# Designing a minibinder for an Orbaceae tail fiber assembly protein

The target is a tail fiber assembly protein from Orbaceae.

Target sequence: MKYYKDNSNQVYAYCADGSQDEFIPADQVAITEKEALKLVKPQLADIHYQNQSIKNSLFDEASKKISLLQDIIELDMQKSNEEEQLKRWKKYRILLNDIDVTQTKINWPKKPE

Starting binder: GPPFAAYLDSDDPKELKELFYKYGDGRLFALAKKDPLLSRSLQNRAEDEDEYLDQGASPEKIKFARRVLKSIAKKIEEKLAQ

Here is the predicted structure of the unmutated complex.
Amino acid sequence: MKYYKDNSNQVYAYCADGSQDEFIPADQVAITEKEALKLVKPQLADIHYQNQSIKNSLFDEASKKISLLQDIIELDMQKSNEEEQLKRWKKYRILLNDIDVTQTKINWPKKPE
Amino acid sequence: GPPFAAYLDSDDPKELKELFYKYGDGRLFALAKKDPLLSRSLQNRAEDEDEYLDQGASPEKIKFARRVLKSIAKKIEEKLAQ
């Protein structure tokens, strides 16, 4: 692979065999692999940190919903389908726990209604 | 396999975007995650293609997106054969 950067320091990899050269924008500048790594490593670290923060926040919210629904059911204070809601929130929290925050695109599970 | 090649043949910008993120990008990003330069480059292309396709991509822009994805997919397949 060969590497280029744009004006925003975003890094792009192209095939070194020249098969993609016609697609390289004129405002992208060739850089070495070493230069590319210096740009990319902190960018990925920031993205992974942000994803972890989102996951933690959603997990906390789910845990609070589960705790409240369990209290409602334990005290026989159900007003609707709280037992069904509890199962949906538990499944949602399990799906969150399985998320790899280092993925390039994360498909966050949909919150229960 | 057929699922990866099939999504590259679509002419619908919305379908290309979904296939890019669901089947092609997810597979490519999972394979590339040990290579930070390849992973970040695929991420940048996905973000650029998402914006591009949302703006009502022309047939020429869709053909460009396919060529880039096909070239990246070929490189990933070569790594898998090692």
């Amino acid at each position: 692979m060969k590497y280029y950067k744009d004006n925003s320091n975003q890094v792009y990899a192209y095939c070194a065999d020249g098969s993609q050269d016609e697609f390289i924008p004129a405002d992208q500048v060739a850089i070495t692999e070493k230069e590319a790594l210096k740009l990319v490593k902190p960018q990925l670290a920031d993205i992974h940190y942000q994803n972890q923060s989102i996951k933690n926040s959603l997990f906390d919210e789910a845990s609070k919903k589960i705790s409240l629904l369990q209290d409602i059911i334990e005290l026989d204070m159900q007003k609707s389908n709280e037992e069904e809601q509890l199962k949906r929130w538990k499944k949602y929290r399990i799906l969150l726990n399985d998320i790899d925050v280092t993925q390039t695109k994360i498909n966050w599970p949909k919150k229960p209604e | 396999g057929p699922p990866f090649a099939a999504y590259l043949d679509s002419d619908d910008p919305k379908e290309l975007k979904e296939l890019f993120y669901k089947y092609g990008d997810g597979r490519l990003f999972a394979l590339a995650k040990k290579d930070p330069l390849l992973s970040r480059s695929l991420q940048n292309r996905a973000e650029d293609e998402d914006e591009y396709l949302d703006q009502g991509a022309s047939p020429e822009k869709i053909k460009f997106a396919r060529r880039v994805l096909k070239s990246i997919a070929k490189k990933i397949e070569e790594k898998l054969a090692q």

Every structure and outcome here comes from a computational prediction, and none is measured.

## The middle of helix 2

The first design makes two substitutions in the binder's helix 2, N44I and R45L. The starting binder has no reliable placement on the target, so Asn44 and Arg45 have no partners to assign. The sequence containing both is predicted to bind more loosely. It cannot be placed either, leaving no structural explanation, and the start remains the working design.

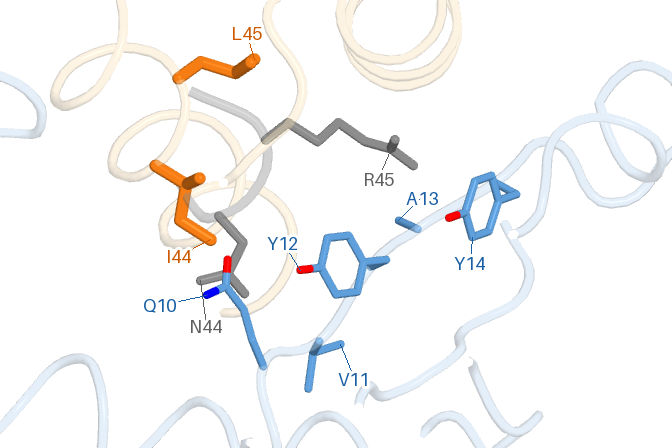
N44I and R45L near target residues Gln10 to Tyr14, with old side chains in gray, new ones in orange and target residues in blue. Throughout, dashed lines are the polar contacts of just the one model drawn; the text goes by what most predictions agree on, which may be fewer bonds.

Q43S shortens the neighboring Gln43, whose partners are equally uncertain. In this variant, the modelled interaction is roughly preserved. The binding geometry is still unresolved, so this says little about the position, and Gln43 stays.

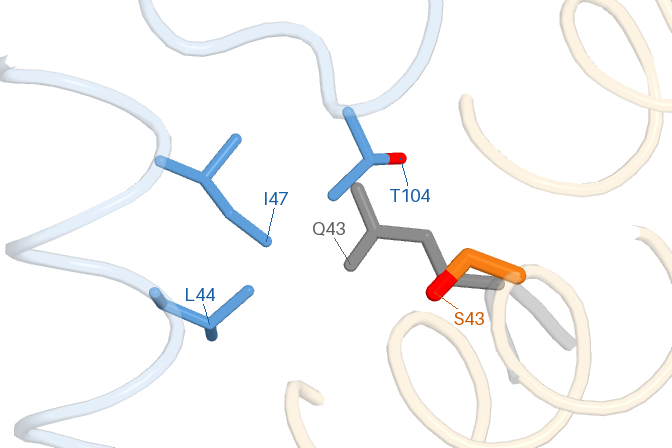
Q43S with the target's Leu44, Ile47 and Thr104.

## Helix 1

F29A removes the aromatic ring from Phe29 in helix 1, again with no dependable contacts beforehand. It would seem that this leaves predicted affinity much higher. The complex now has a well-defined arrangement, with Ala29 resting against the target's Gln103. One small contact hardly explains so large a gain, and my inference is that the ring obstructs either the approach to the target or the packing of the binder's own helices. F29A enters the working design.

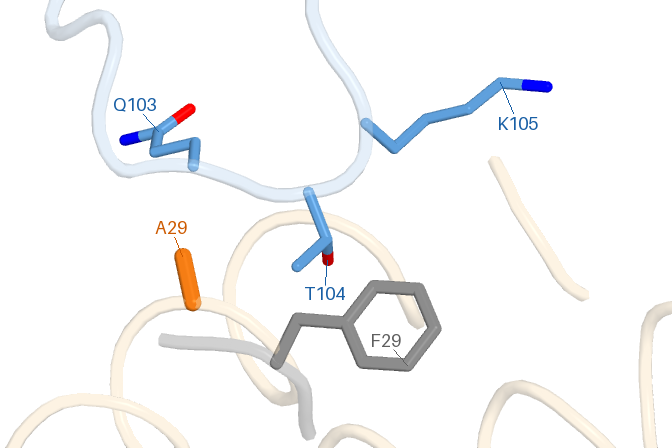
F29A beside the target's Gln103, Thr104 and Lys105.

## The face along the target's strands

Next come L37E and R67Y together. Binder Leu37 sits among the target's Tyr3, Ala36, Leu37 and Val40, while Arg67 in helix 3 forms a salt bridge with target Glu22 and lies against Phe23. Computed affinity turns out far lower, and the binder loses its defined placement. Burying a carboxylate in a hydrophobic pocket is probably costly, and tyrosine cannot supply the salt bridge, but the two effects cannot be separated here.

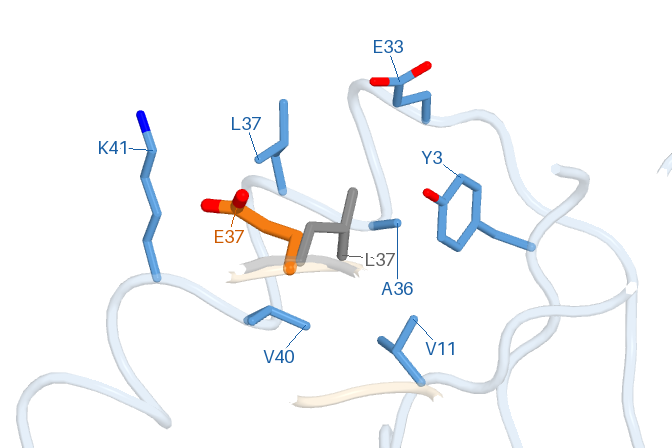
L37E overlaid on the earlier pose, among target residues including Tyr3, Ala36, Leu37 and Val40.

L37M changes the same pocket residue, this time paired with R45A. Arg45 lies against the target's Tyr12 and Tyr14 and hydrogen bonds to its Gln20 and the backbone of Ala13. The sequence containing this pair is predicted to bind far more loosely, and no trustworthy complex emerges. Methionine is still hydrophobic, whereas alanine gives up arginine's reach and hydrogen bonds. That makes R45A the likelier cause, though this design does not isolate it.

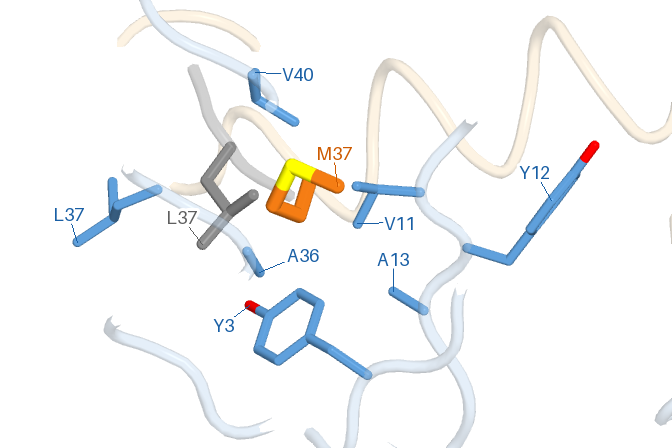
L37M superimposed on the earlier pose, near the target's Tyr3, Ala36, Leu37 and Val40.

S41V alters a small binder residue nestled against the target's Tyr3, Val11, Tyr12 and Ala13. In this variant, the predicted interaction is greatly weakened, and the binder cannot be positioned reliably. Valine might look suited to such nonpolar neighbors, but its branched side chain probably needs more room than exists where helix meets strand. Losing the serine hydroxyl may also matter.

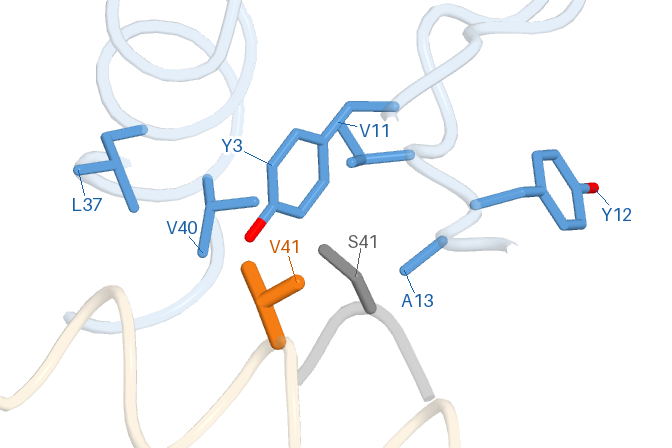
S41V with the target's Tyr3, Val11, Tyr12 and Ala13.

R45I and D48L replace two charged residues with hydrophobic ones. Arg45 has the contacts just described, and Asp48 touches and hydrogen bonds to target Tyr12 while sitting near the like-charged target Asp6. It would seem that the pair leaves computed affinity much lower, with no settled binding geometry. Any relief of charge repulsion is apparently outweighed, perhaps by lost hydrogen bonds. The working design still carries only F29A.

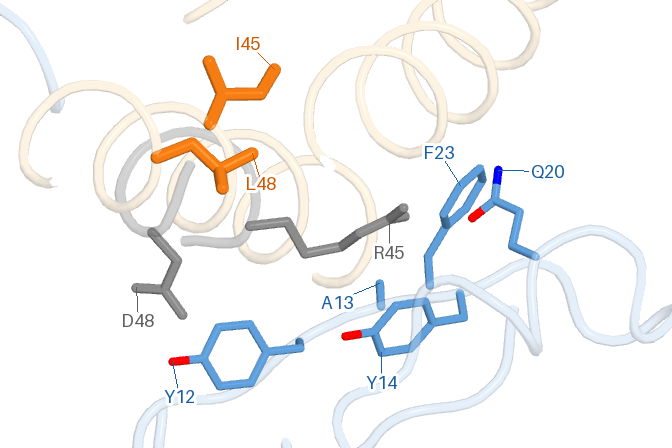
R45I and D48L laid over the earlier pose, beside the target's Tyr12, Ala13, Tyr14 and Gln20.

## Helix 2 and its flanking helices

Another design combines R40F with K75T. Binder Arg40 lies against the target's Val40 and Leu44, and Lys75 in helix 3 touches target Met1. Predicted affinity following these substitutions turns out higher. Phe40 retains both of arginine's partners and also reaches the target's Ile47 and Thr104. Thr75 keeps Met1 and adds a hydrogen bond to target Gln20, which binder Ser71 now touches too. An aromatic ring plausibly suits the largely hydrophobic patch better than a charged group, but either substitution could supply the gain. Both join the working design.

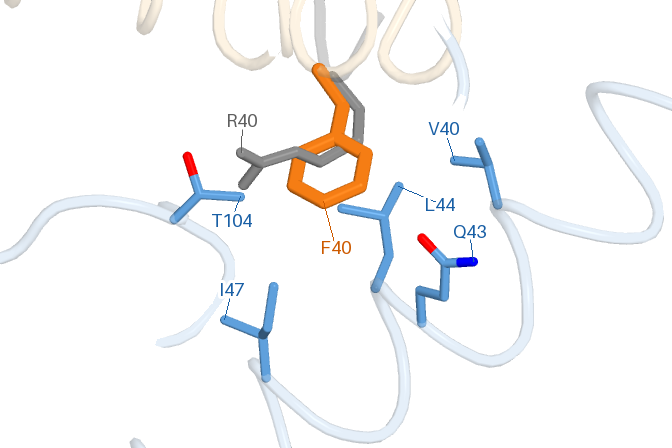
R40F with the target's Val40, Leu44, Ile47 and Thr104.

L38G is then paired with S41V. Binder Leu38 contacts target Met1, and Ser41 occupies its close position against the strands. The sequence containing both is expected to bind far more loosely, and its placement becomes uncertain. Glycine removes a packing side chain and tends to destabilize helices, but S41V was very damaging alone, so the cost of L38G remains unknown.

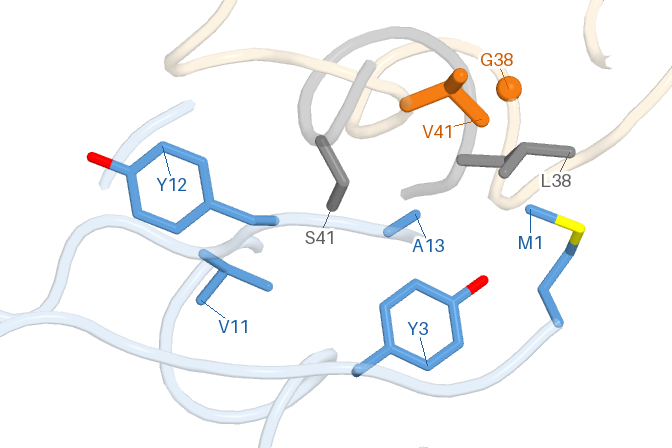
S41V and L38G overlaid on the earlier pose, with the target's Met1, Tyr3 and Val11 to Ala13.

K33N replaces a helix 1 lysine that forms a salt bridge with target Asp100. In this variant, the modelled interaction is essentially preserved. Asn33 only grazes target Gln103, which suggests that the salt bridge contributes little, as is common for charge pairs exposed to water. The working design keeps Lys33.

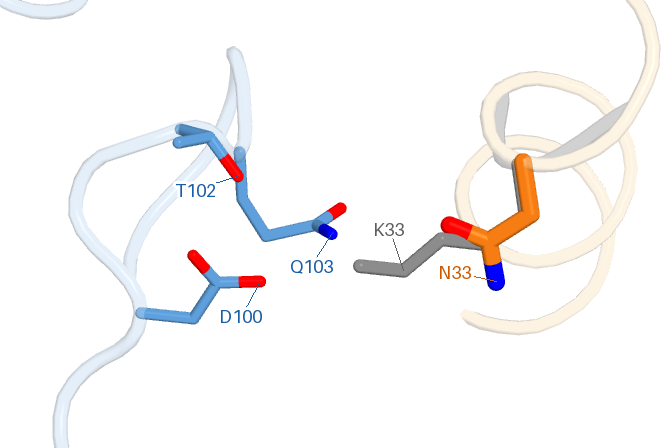
K33N near the target's Asp100, Thr102 and Gln103.

R45A now appears alone, trimming the side chain that spans the target's Tyr12, Ala13, Tyr14 and Gln20. It would seem that this leaves predicted affinity far lower, and the complex is no longer well defined. This time the loss belongs to position 45. Arginine's combination of packing and hydrogen bonding probably anchors helix 2, and its removal could be enough to explain the earlier pairs containing R45A or R45I.

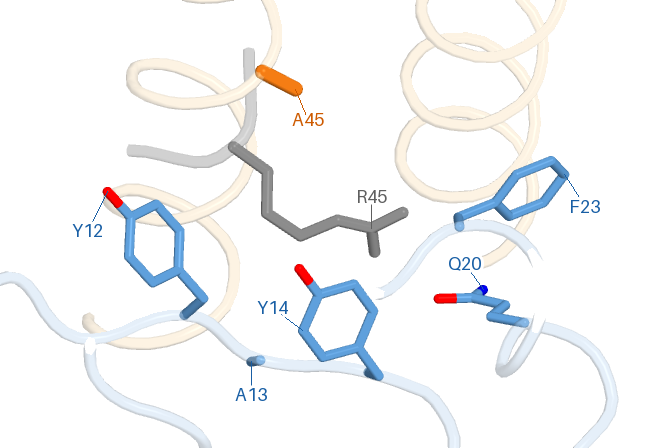
R45A superimposed on the earlier pose, with the target's Tyr12, Ala13, Tyr14 and Gln20.

Q43E puts a negative charge on binder Gln43, which hydrogen bonds to target Thr104. Computed affinity turns out about unchanged. Glu43 keeps that bond, while binder Tyr21 takes over from Asp25 in packing against target Lys105. Glutamate and glutamine have similar reach and both accept hydrogen bonds, which may explain the tolerance. The substitution is not carried forward.

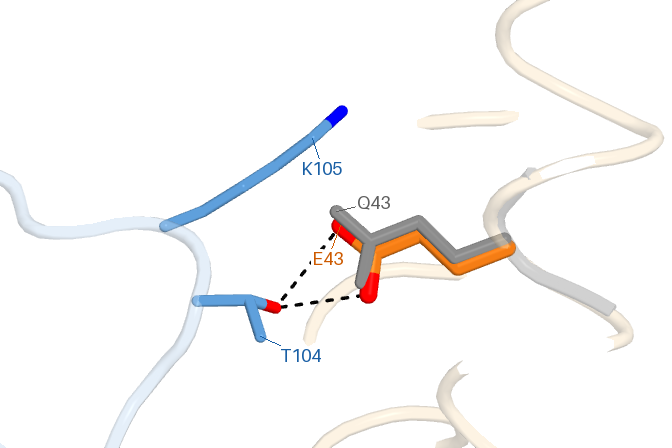
Q43E beside the target's Thr104 and Lys105.

D48P removes the binder aspartate that bonds to target Tyr12 and sits close to target Asp6. The sequence containing it is predicted to bind about as tightly as the working design. Pro48 makes only glancing contact with Tyr12, and binder Asn44 gains a hydrogen bond to target Gln10. That bond and the reduced repulsion may offset what is lost, even with a proline in a helical position. Asp48 is retained.

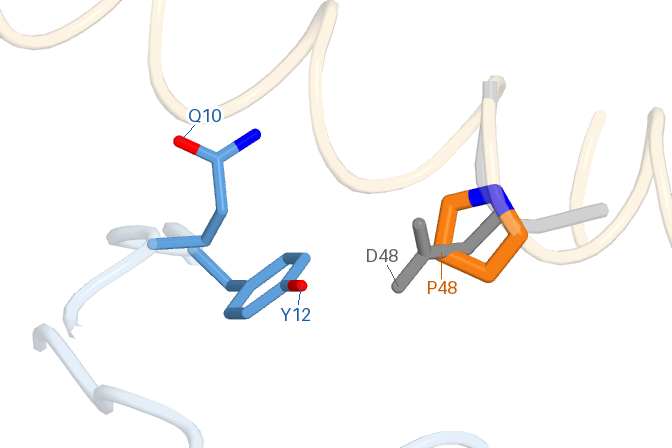
D48P with the target's Gln10 and Tyr12.

## The edges of the interface

P36A and F64K change binder Pro36, which just brushes target Leu44, and Phe64, which rests on target Phe23. In this variant, the predicted interaction is largely preserved. Ala36 makes the same faint contact, and Lys64 has no consistent partner. Phe64 may be dispensable because binder Arg67, Val68 and Ser71 also meet Phe23 in the working design. Neither substitution is kept.

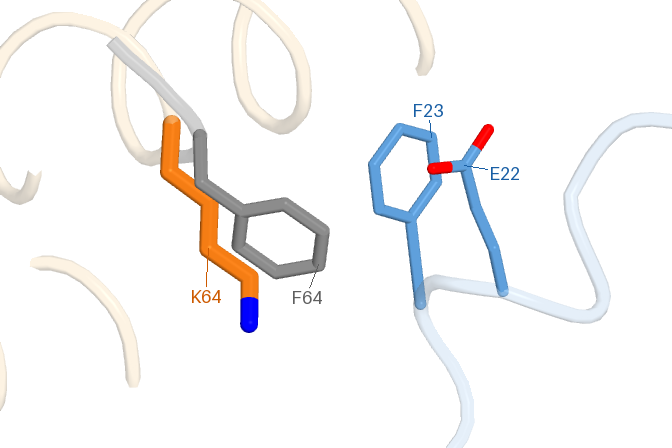
F64K near the target's Glu22 and Phe23.

D9E lengthens Asp9, a binder loop residue with no persistent target contact. It would seem that this leaves modelled affinity about where it was. Glu9 finds no partner either, as one would expect for a conservative change away from the interface, and the working design stays as it is.

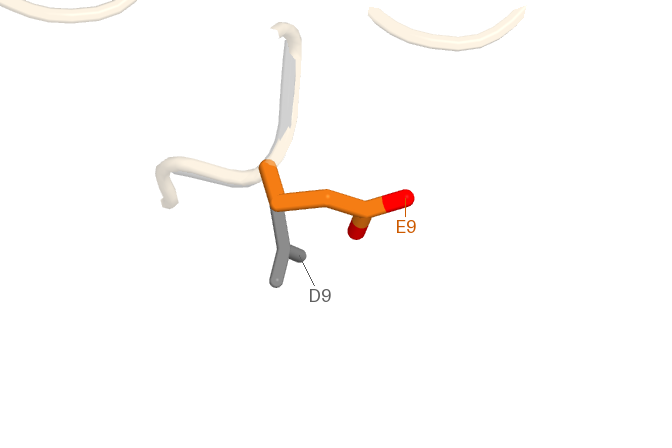
D9E, with no target residue near enough to be drawn.

## Positions 40 and 45 on helix 2

F40Q puts a polar amide in place of the binder ring that covers the target's Val40, Leu44, Ile47 and Thr104. Predicted affinity turns out lower. Gln40 touches Val40 and Leu44 but misses the other two, just as arginine did. This single substitution supports the idea that the ring's broader hydrophobic coverage matters, although it does not tell us how much K75T contributes.

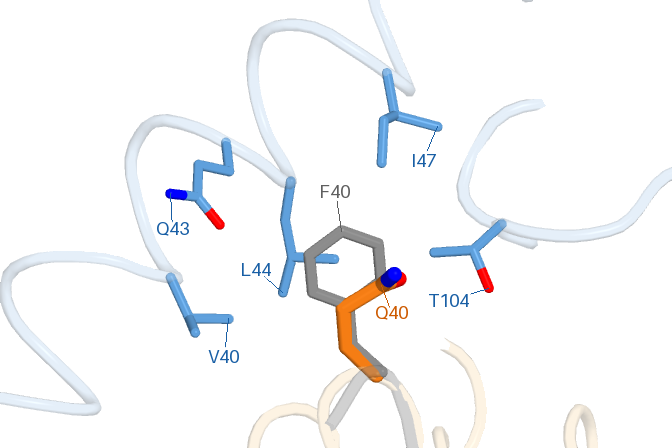
F40Q with the target's Val40, Leu44, Ile47 and Thr104.

R45F offers an aromatic ring where binder Arg45 meets the target's Tyr12 and Tyr14 and bonds to Ala13 and Gln20. The sequence containing it is predicted to bind far more loosely, with no dependable placement. Phenylalanine could in principle pack against tyrosines, but its side chain cannot donate those hydrogen bonds. Bulk alone appears insufficient here, consistent with the other replacements at this position.

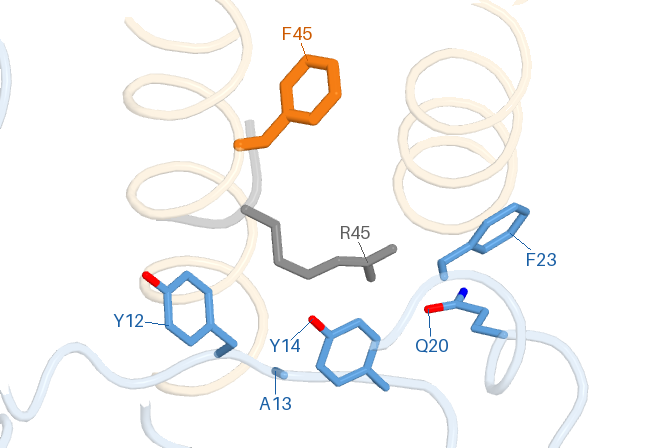
R45F laid over the earlier pose, beside the target's Tyr12, Ala13, Tyr14 and Gln20.

## The interface as a whole

The best design overall carries F29A, R40F and K75T. It has a confidently modelled interface and is predicted to bind far better than the start.

Final binder: GPPFAAYLDSDDPKELKELFYKYGDGRLAALAKKDPLLSFSLQNRAEDEDEYLDQGASPEKIKFARRVLKSIAKTIEEKLAQ

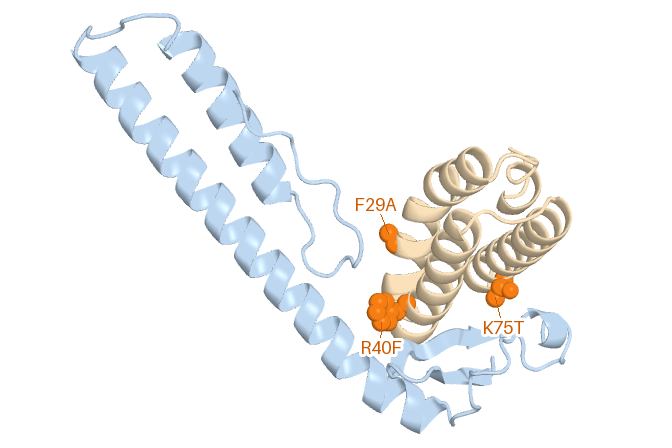
The whole final complex, with the target in pale blue, the binder in pale orange and the side chains that differ from the start as orange spheres.

The predictions favor an interface built around binder helix 2. Against the target's strands, they call for arginine at position 45 to combine packing with hydrogen bonds, and for the small serine at 41. Toward the target's helical surface, they favor phenylalanine at 40 and probably leucine at 37, although Leu37 is only ever changed in pairs. Helix 1 does much better with a small alanine at 29. Helix 3 adds Arg67 against the target's Glu22 and Phe23, and Thr75 against its Met1 and Gln20, though neither is tested alone.

Binder positions 9, 33, 36, 43, 48 and 64 each tolerate at least one replacement without a predicted gain. The choices to avoid, by these predictions, are a bulky ring at 29, a branched valine at 41, a nonpolar residue at 45, a polar replacement for the ring at 40 and, less certainly, a negative charge at 37.